# A minibinder against an ArsR family transcriptional regulator

The binder covers a largely helical face of an ArsR family transcriptional regulator from Pseudomonadota and reaches onto the neighbouring strands. This surface mixes small polar side chains, modest nonpolar patches and several arginines.

Target sequence: MDETAAAEAFAALAQETRLRVFRLLLRHGPAGLPAGDIARRAGTPANTMSTHLAVLSRAGLVQARRESRQVFYAVELTGIRALVAFLVEDCCGGRPGACAPLLDAALPLACCGPVTGDRA

Starting binder, 92 residues: GNAEEEFDELLEKYEDFDIEDFKELYDEAVEVFDKYGVSDEEMDELIKKMMEHVVEKLLKKMSKEEIIEEFEKNPDFIGPGNLELVKELLAQ

Predicted complex (target, then binder):
Amino acid sequence: MDETAAAEAFAALAQETRLRVFRLLLRHGPAGLPAGDIARRAGTPANTMSTHLAVLSRAGLVQARRESRQVFYAVELTGIRALVAFLVEDCCGGRPGACAPLLDAALPLACCGPVTGDRA
Amino acid sequence: GNAEEEFDELLEKYEDFDIEDFKELYDEAVEVFDKYGVSDEEMDELIKKMMEHVVEKLLKKMSKEEIIEEFEKNPDFIGPGNLELVKELLAQ
Repeated sequence: MDETAAAEAFAALAQETRLRVFRLLLRHGPAGLPAGDIARRAGTPANTMSTHLAVLSRAGLVQARRESRQVFYAVELTGIRALVAFLVEDCCGGRPGACAPLLDAALPLACCGPVTGDRA
Repeated sequence: GNAEEEFDELLEKYEDFDIEDFKELYDEAVEVFDKYGVSDEEMDELIKKMMEHVVEKLLKKMSKEEIIEEFEKNPDFIGPGNLELVKELLAQ
């Protein structure tokens, strides 16, 4: 991820409703929620919510998935991991071991379920 | 200026509108919303105004069924909430 992509991601999160929705989807998990449920939970009109979700999606922070007649949105884990990696990649003079405890603390295992080396 | 004034100028820019212009118009509208920090309530009003403009221009070139089909092709093109708004406007 380069500076331009990171700036776009931060711009997408720099709005109260979009930030609340992003955090809602993080808590909900990778299965995601239908756009209508997101709108109801946020107390935001459906068309306005669709616009917020489009901004987050274009920035690579959420992903839309059609299942049957519904559109589900979930956090795009690759996008959020890339953004976090961009922020910390140079923090310790390029010594990843020095930053490992920070990264471990920032990526709660319960959020994404069990992560094992045999799945990498 | 203000958000509504700049938004009206944006819609005038897209007087001769084709479906291929929609993504650019939508991106520019979001830039206006973010520039002025518009509330969700004001954003709702301006999105409805934009979608009324879009539907009006597209109906000169496309059937109602064609318009719906184009907006449904990509689930993230307009989103389910805005798709419902389009369907409501076309039912008028």

All structures here are predictions, and every change in binding is computed rather than measured. Mutations are always in the binder, and each variant is made from and compared with the incumbent, the best design so far.

1. The first variant combines D40E and D76L. In helix 3, binder D40 hydrogen-bonds to target T17 and H52, while loop residue D76 hydrogen-bonds to target S57 and Y73. The variant scores below the starting design, and its placement is uncertain. Lengthening one aspartate and making the other nonpolar could each disturb these bonds.

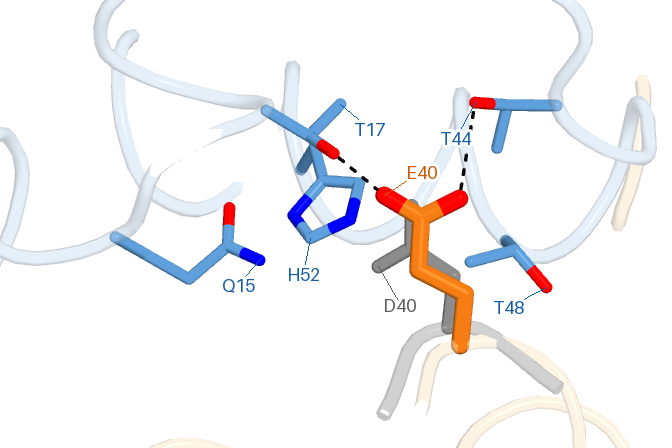
D40E near target T17, T48 and H52, with the old side chain gray, the new one orange and target residues blue. These views use one predicted model apiece and draw its polar contacts as dashes; the text follows the consensus of the predictions, so the two can differ.

2. I47S and N82F alter two binder residues that meet target T51: I47 packs against it from helix 3, and N82, in helix 5, hydrogen-bonds to it and to the backbone of target N47. The pair scores far below the incumbent, with no reliable pose. Phenylalanine cannot make asparagine's hydrogen bonds, though the serine may also contribute.

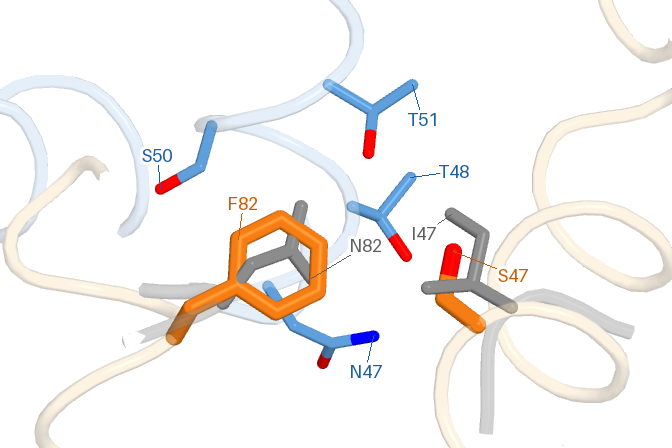
N82F and I47S beside target N47, T48, S50 and T51.

3. Y26W comes with G37Q. Binder Y26, in helix 2, hydrogen-bonds to target T51 and lies against T51, A54 and R58; loop residue G37 has no lasting contact. This variant scores above the incumbent and replaces it. The tryptophan packs on target T51 and the glutamine grazes target A14, while binder D76 loses its bond to target S57. These contacts do not readily explain the gain.

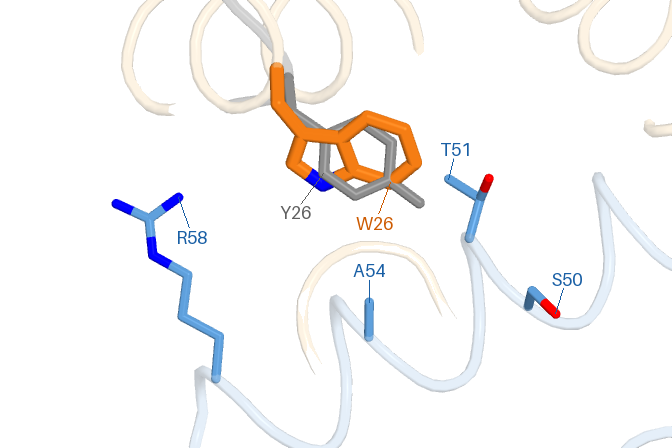
Y26W with target S50, T51, A54 and R58.

4. D27N and I78L change a helix 2 aspartate that forms a salt bridge with target R58 and a loop isoleucine that brushes target S50 and T51. The result falls below the incumbent. The asparagine keeps a hydrogen bond to the arginine, and the leucine just reaches S50. Loss of the charge pair is a plausible cause, but is not isolated.

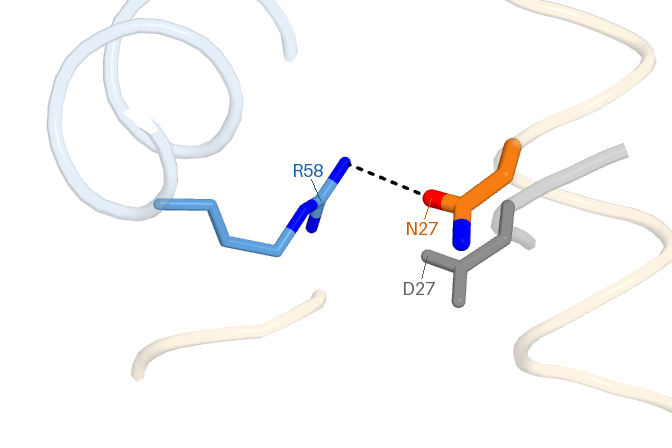
D27N opposite target R58.

5. D40W and I78F introduce two aromatic rings. Binder D40 hydrogen-bonds to target T17, T44 and H52, whereas I78 only skims target S50 and T51. The variant scores far below the incumbent and cannot be placed with confidence. Tryptophan probably suits the aspartate's polar niche poorly, although the phenylalanine may share the blame.

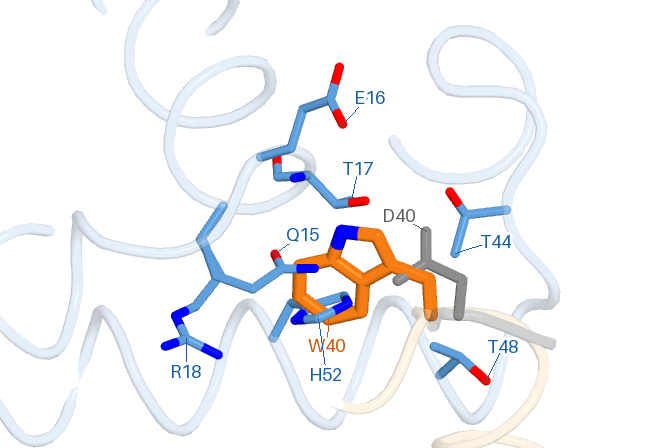
D40W laid onto the earlier design's pose, near target T17, T44, T48 and H52.

6. F77L alone replaces a binder loop residue in marginal contact with target A54. It scores far below the incumbent, with no dependable pose. So light a contact does not explain the drop; the ring may instead support the binder's own loop.

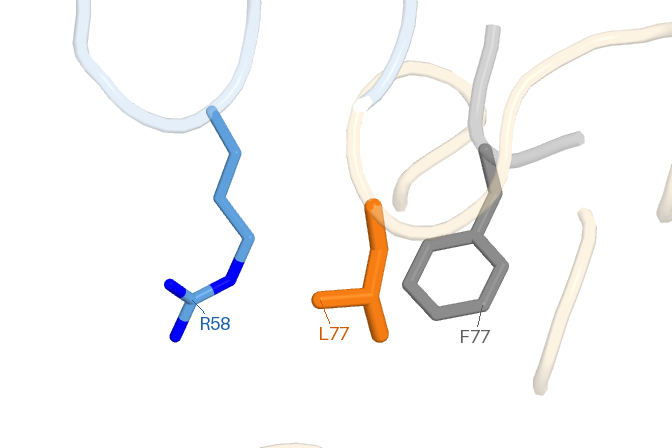
F77L with target R58.

7. I47D is paired with F77L. Binder I47 rests on target N47 and T51, and F77 grazes target A54. The score lands far below the incumbent's, and the pose is unresolved. A carboxylate could be costly to bury here, but F77L is damaging enough alone that the aspartate's effect is unknown.

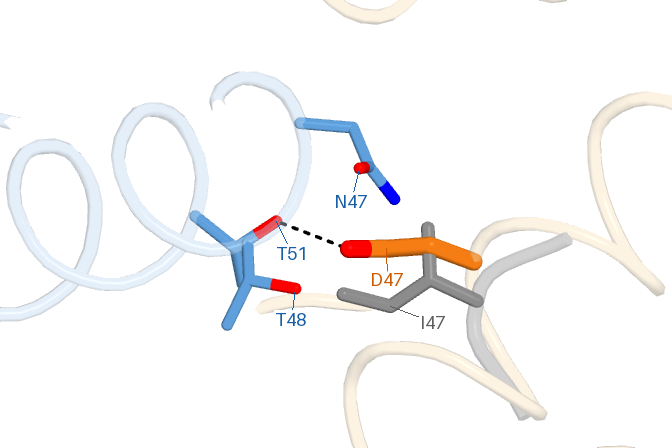
I47D beside target N47, T48 and T51.

8. Q37M and D76H change two binder loop positions, the glutamine brushing target A14 and the aspartate lying against target A64. Together they score below the incumbent. Methionine and histidine keep those same contacts, leaving the decline unexplained.

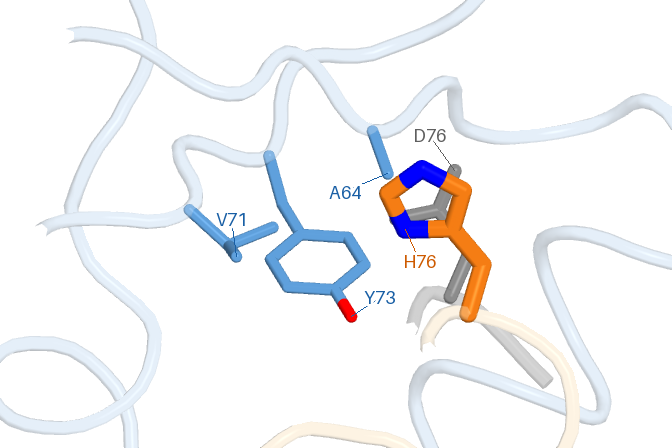
D76H near target A64, V71 and Y73.

9. Q37F accompanies D44L. Binder Q37 just touches target A14, while D44, in helix 3, packs on target P45 and hydrogen-bonds to N47 and, through backbone, T48. This combination scores far below the incumbent and yields no trustworthy pose. Leucine has no side-chain hydrogen bonds to offer this polar patch, which may account for part of the loss.

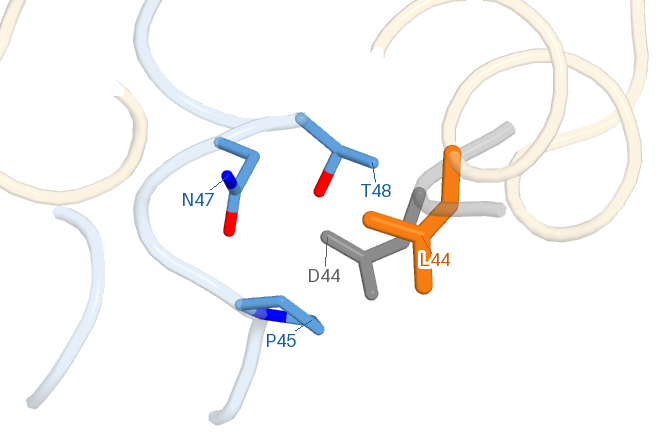
D44L with target P45, N47 and T48.

10. D76S and F77L shrink adjacent binder residues, the first packed against target A64 and the second skimming target A54. The variant ends far below the incumbent. Serine makes only glancing contact with target A54 and Y73, and leucine with A54. F77L could explain the result by itself.

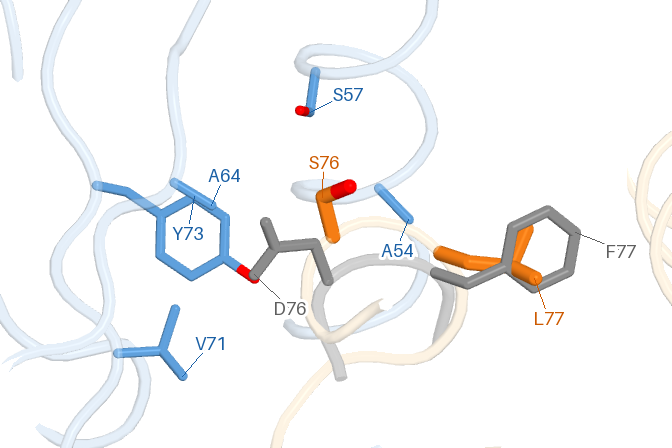
D76S and F77L near target A54, S57, A64, V71 and Y73.

11. I47A trims the binder isoleucine that packs against target N47 and T51. It scores far above the incumbent and is carried forward. The alanine scarcely reaches T51, but binder W26 shifts from target T51 to A54, and V30 gains contact with target A54 and R58. The salt bridges from binder D27 to target R58 and from binder D34 to target R18 disappear. Removing bulk seems to let the helices settle more favourably, outweighing those losses.

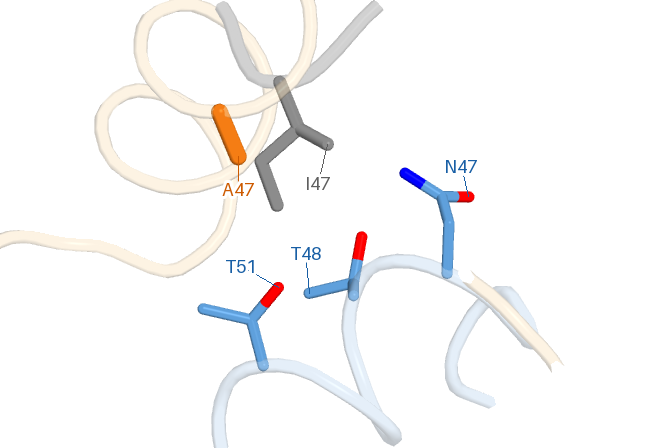
I47A beside target N47, T48 and T51.

12. V30L is combined with D76I. Binder V30, in helix 2, lies on target A54, V55 and R58, and D76 now rests on target R66 and V71. Scoring above the incumbent, this variant takes its place. Leucine retains A54 and R58, isoleucine spreads across target A64, R65, R66 and V71, and the salt bridge from binder D27 returns. Isoleucine's shape may suit the strands, but either mutation could supply the gain, and leucine at 76 was part of a lower-scoring pair.

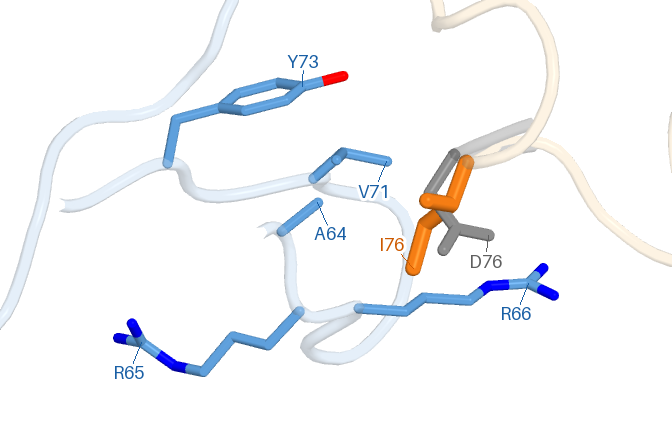
D76I against target A64, R65, R66, V71 and Y73.

13. A47N and I78M replace binder residues that lightly touch target T51 and S50, respectively. The pair scores far below the incumbent. The asparagine still only grazes T51, the methionine has no stable contact, and binder D44 loses its hydrogen bond to target N47. Renewed bulk at binder position 47 may unsettle the fit, though the methionine's part is unknown.

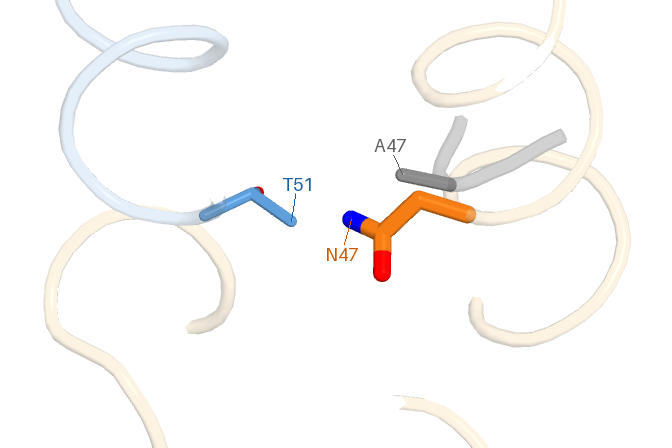
A47N next to target T51.

14. P75V replaces a binder loop proline lying against target R66. The variant scores about level with the incumbent, which is kept. Valine holds that contact and adds target V71, suggesting that either compact nonpolar residue serves here.

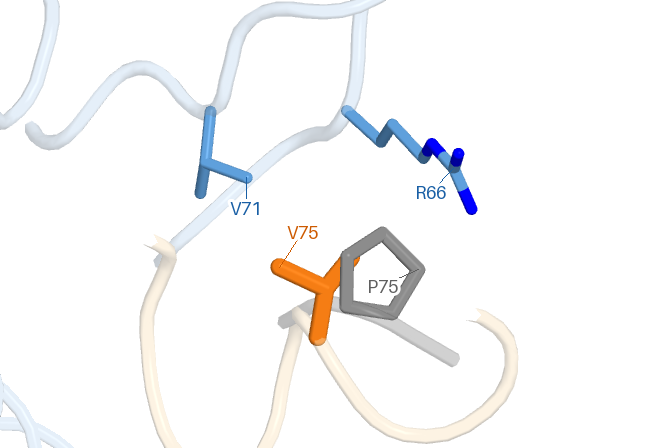
P75V with target R66 and V71.

15. L30A and D40E shorten one binder side chain and lengthen another. L30 packs on target A54 and R58, and D40 hydrogen-bonds to target Q15, T17 and H52. The outcome is far below the incumbent. Alanine contacts target V55 and R58 but loses A54, while glutamate keeps the bonds to T17 and H52 but loses Q15. Binder D27 also loses its salt bridge. Thinner packing and an overlong acid may both matter.

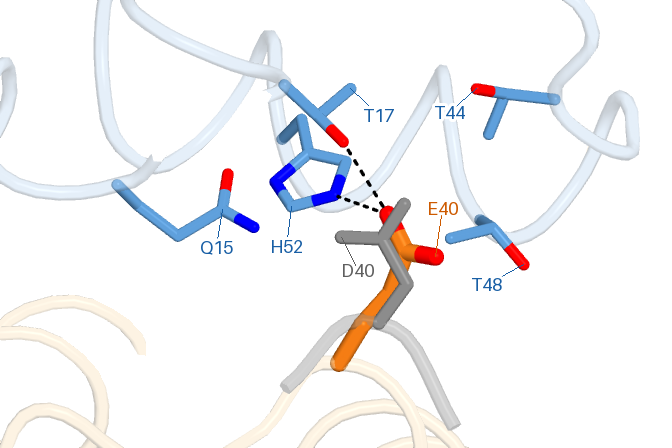
D40E among target Q15, T17, T44, T48 and H52.

16. N82H changes the binder asparagine that packs on target N47 and hydrogen-bonds to target T51. It scores far below the incumbent. Histidine keeps the bond but packs on S50 and T51 instead, and farther away the binder loses contacts with target Q15 and the salt bridge to R58. The larger ring probably shifts the whole interface, which one preserved hydrogen bond cannot offset.

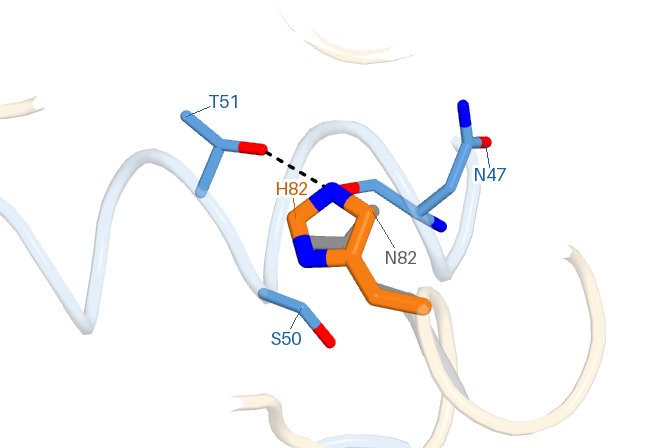
N82H beside target N47, S50 and T51.

The best design is variant 12, which carries Y26W, V30L, G37Q, I47A and D76I. It scores far above the starting design, and its interface is predicted with confidence.

Final binder: GNAEEEFDELLEKYEDFDIEDFKELWDEALEVFDKYQVSDEEMDELAKKMMEHVVEKLLKKMSKEEIIEEFEKNPIFIGPGNLELVKELLAQ

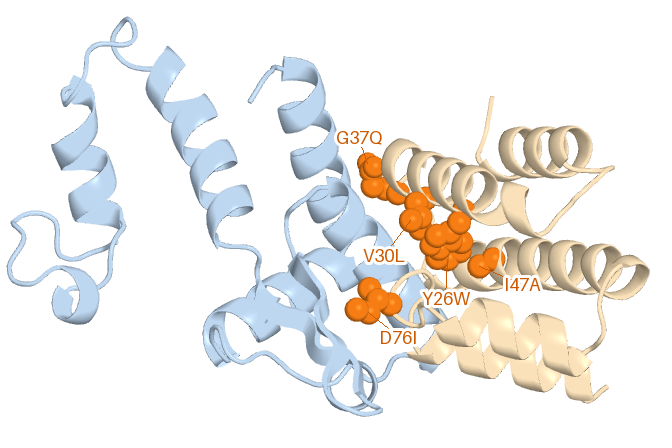
The final complex, with the target pale blue, the binder pale orange and side chains that differ from the start as orange spheres.

Against this target, the predictions favour compact side chains facing its N47 and T51. The clearest evidence is for alanine over isoleucine at binder position 47 and asparagine over histidine at 82. Binder F77 is also worth keeping despite its slight contact, whereas position 75 accepts proline or valine.

Around this centre, the favoured design lays binder W26 and L30 on target A54 and I76 across the target's strands, with Q37 reaching target A11, A14 and Q15. It retains three aspartates: D40 for target Q15, T17 and H52, D44 for target N47 and T48, and D27 for target R58. These preferences are less certain because each was tested only alongside another mutation. The predictions argue against adding bulk near target T51, replacing the binder's F77 ring with leucine, or exchanging those three short acids for longer or uncharged side chains.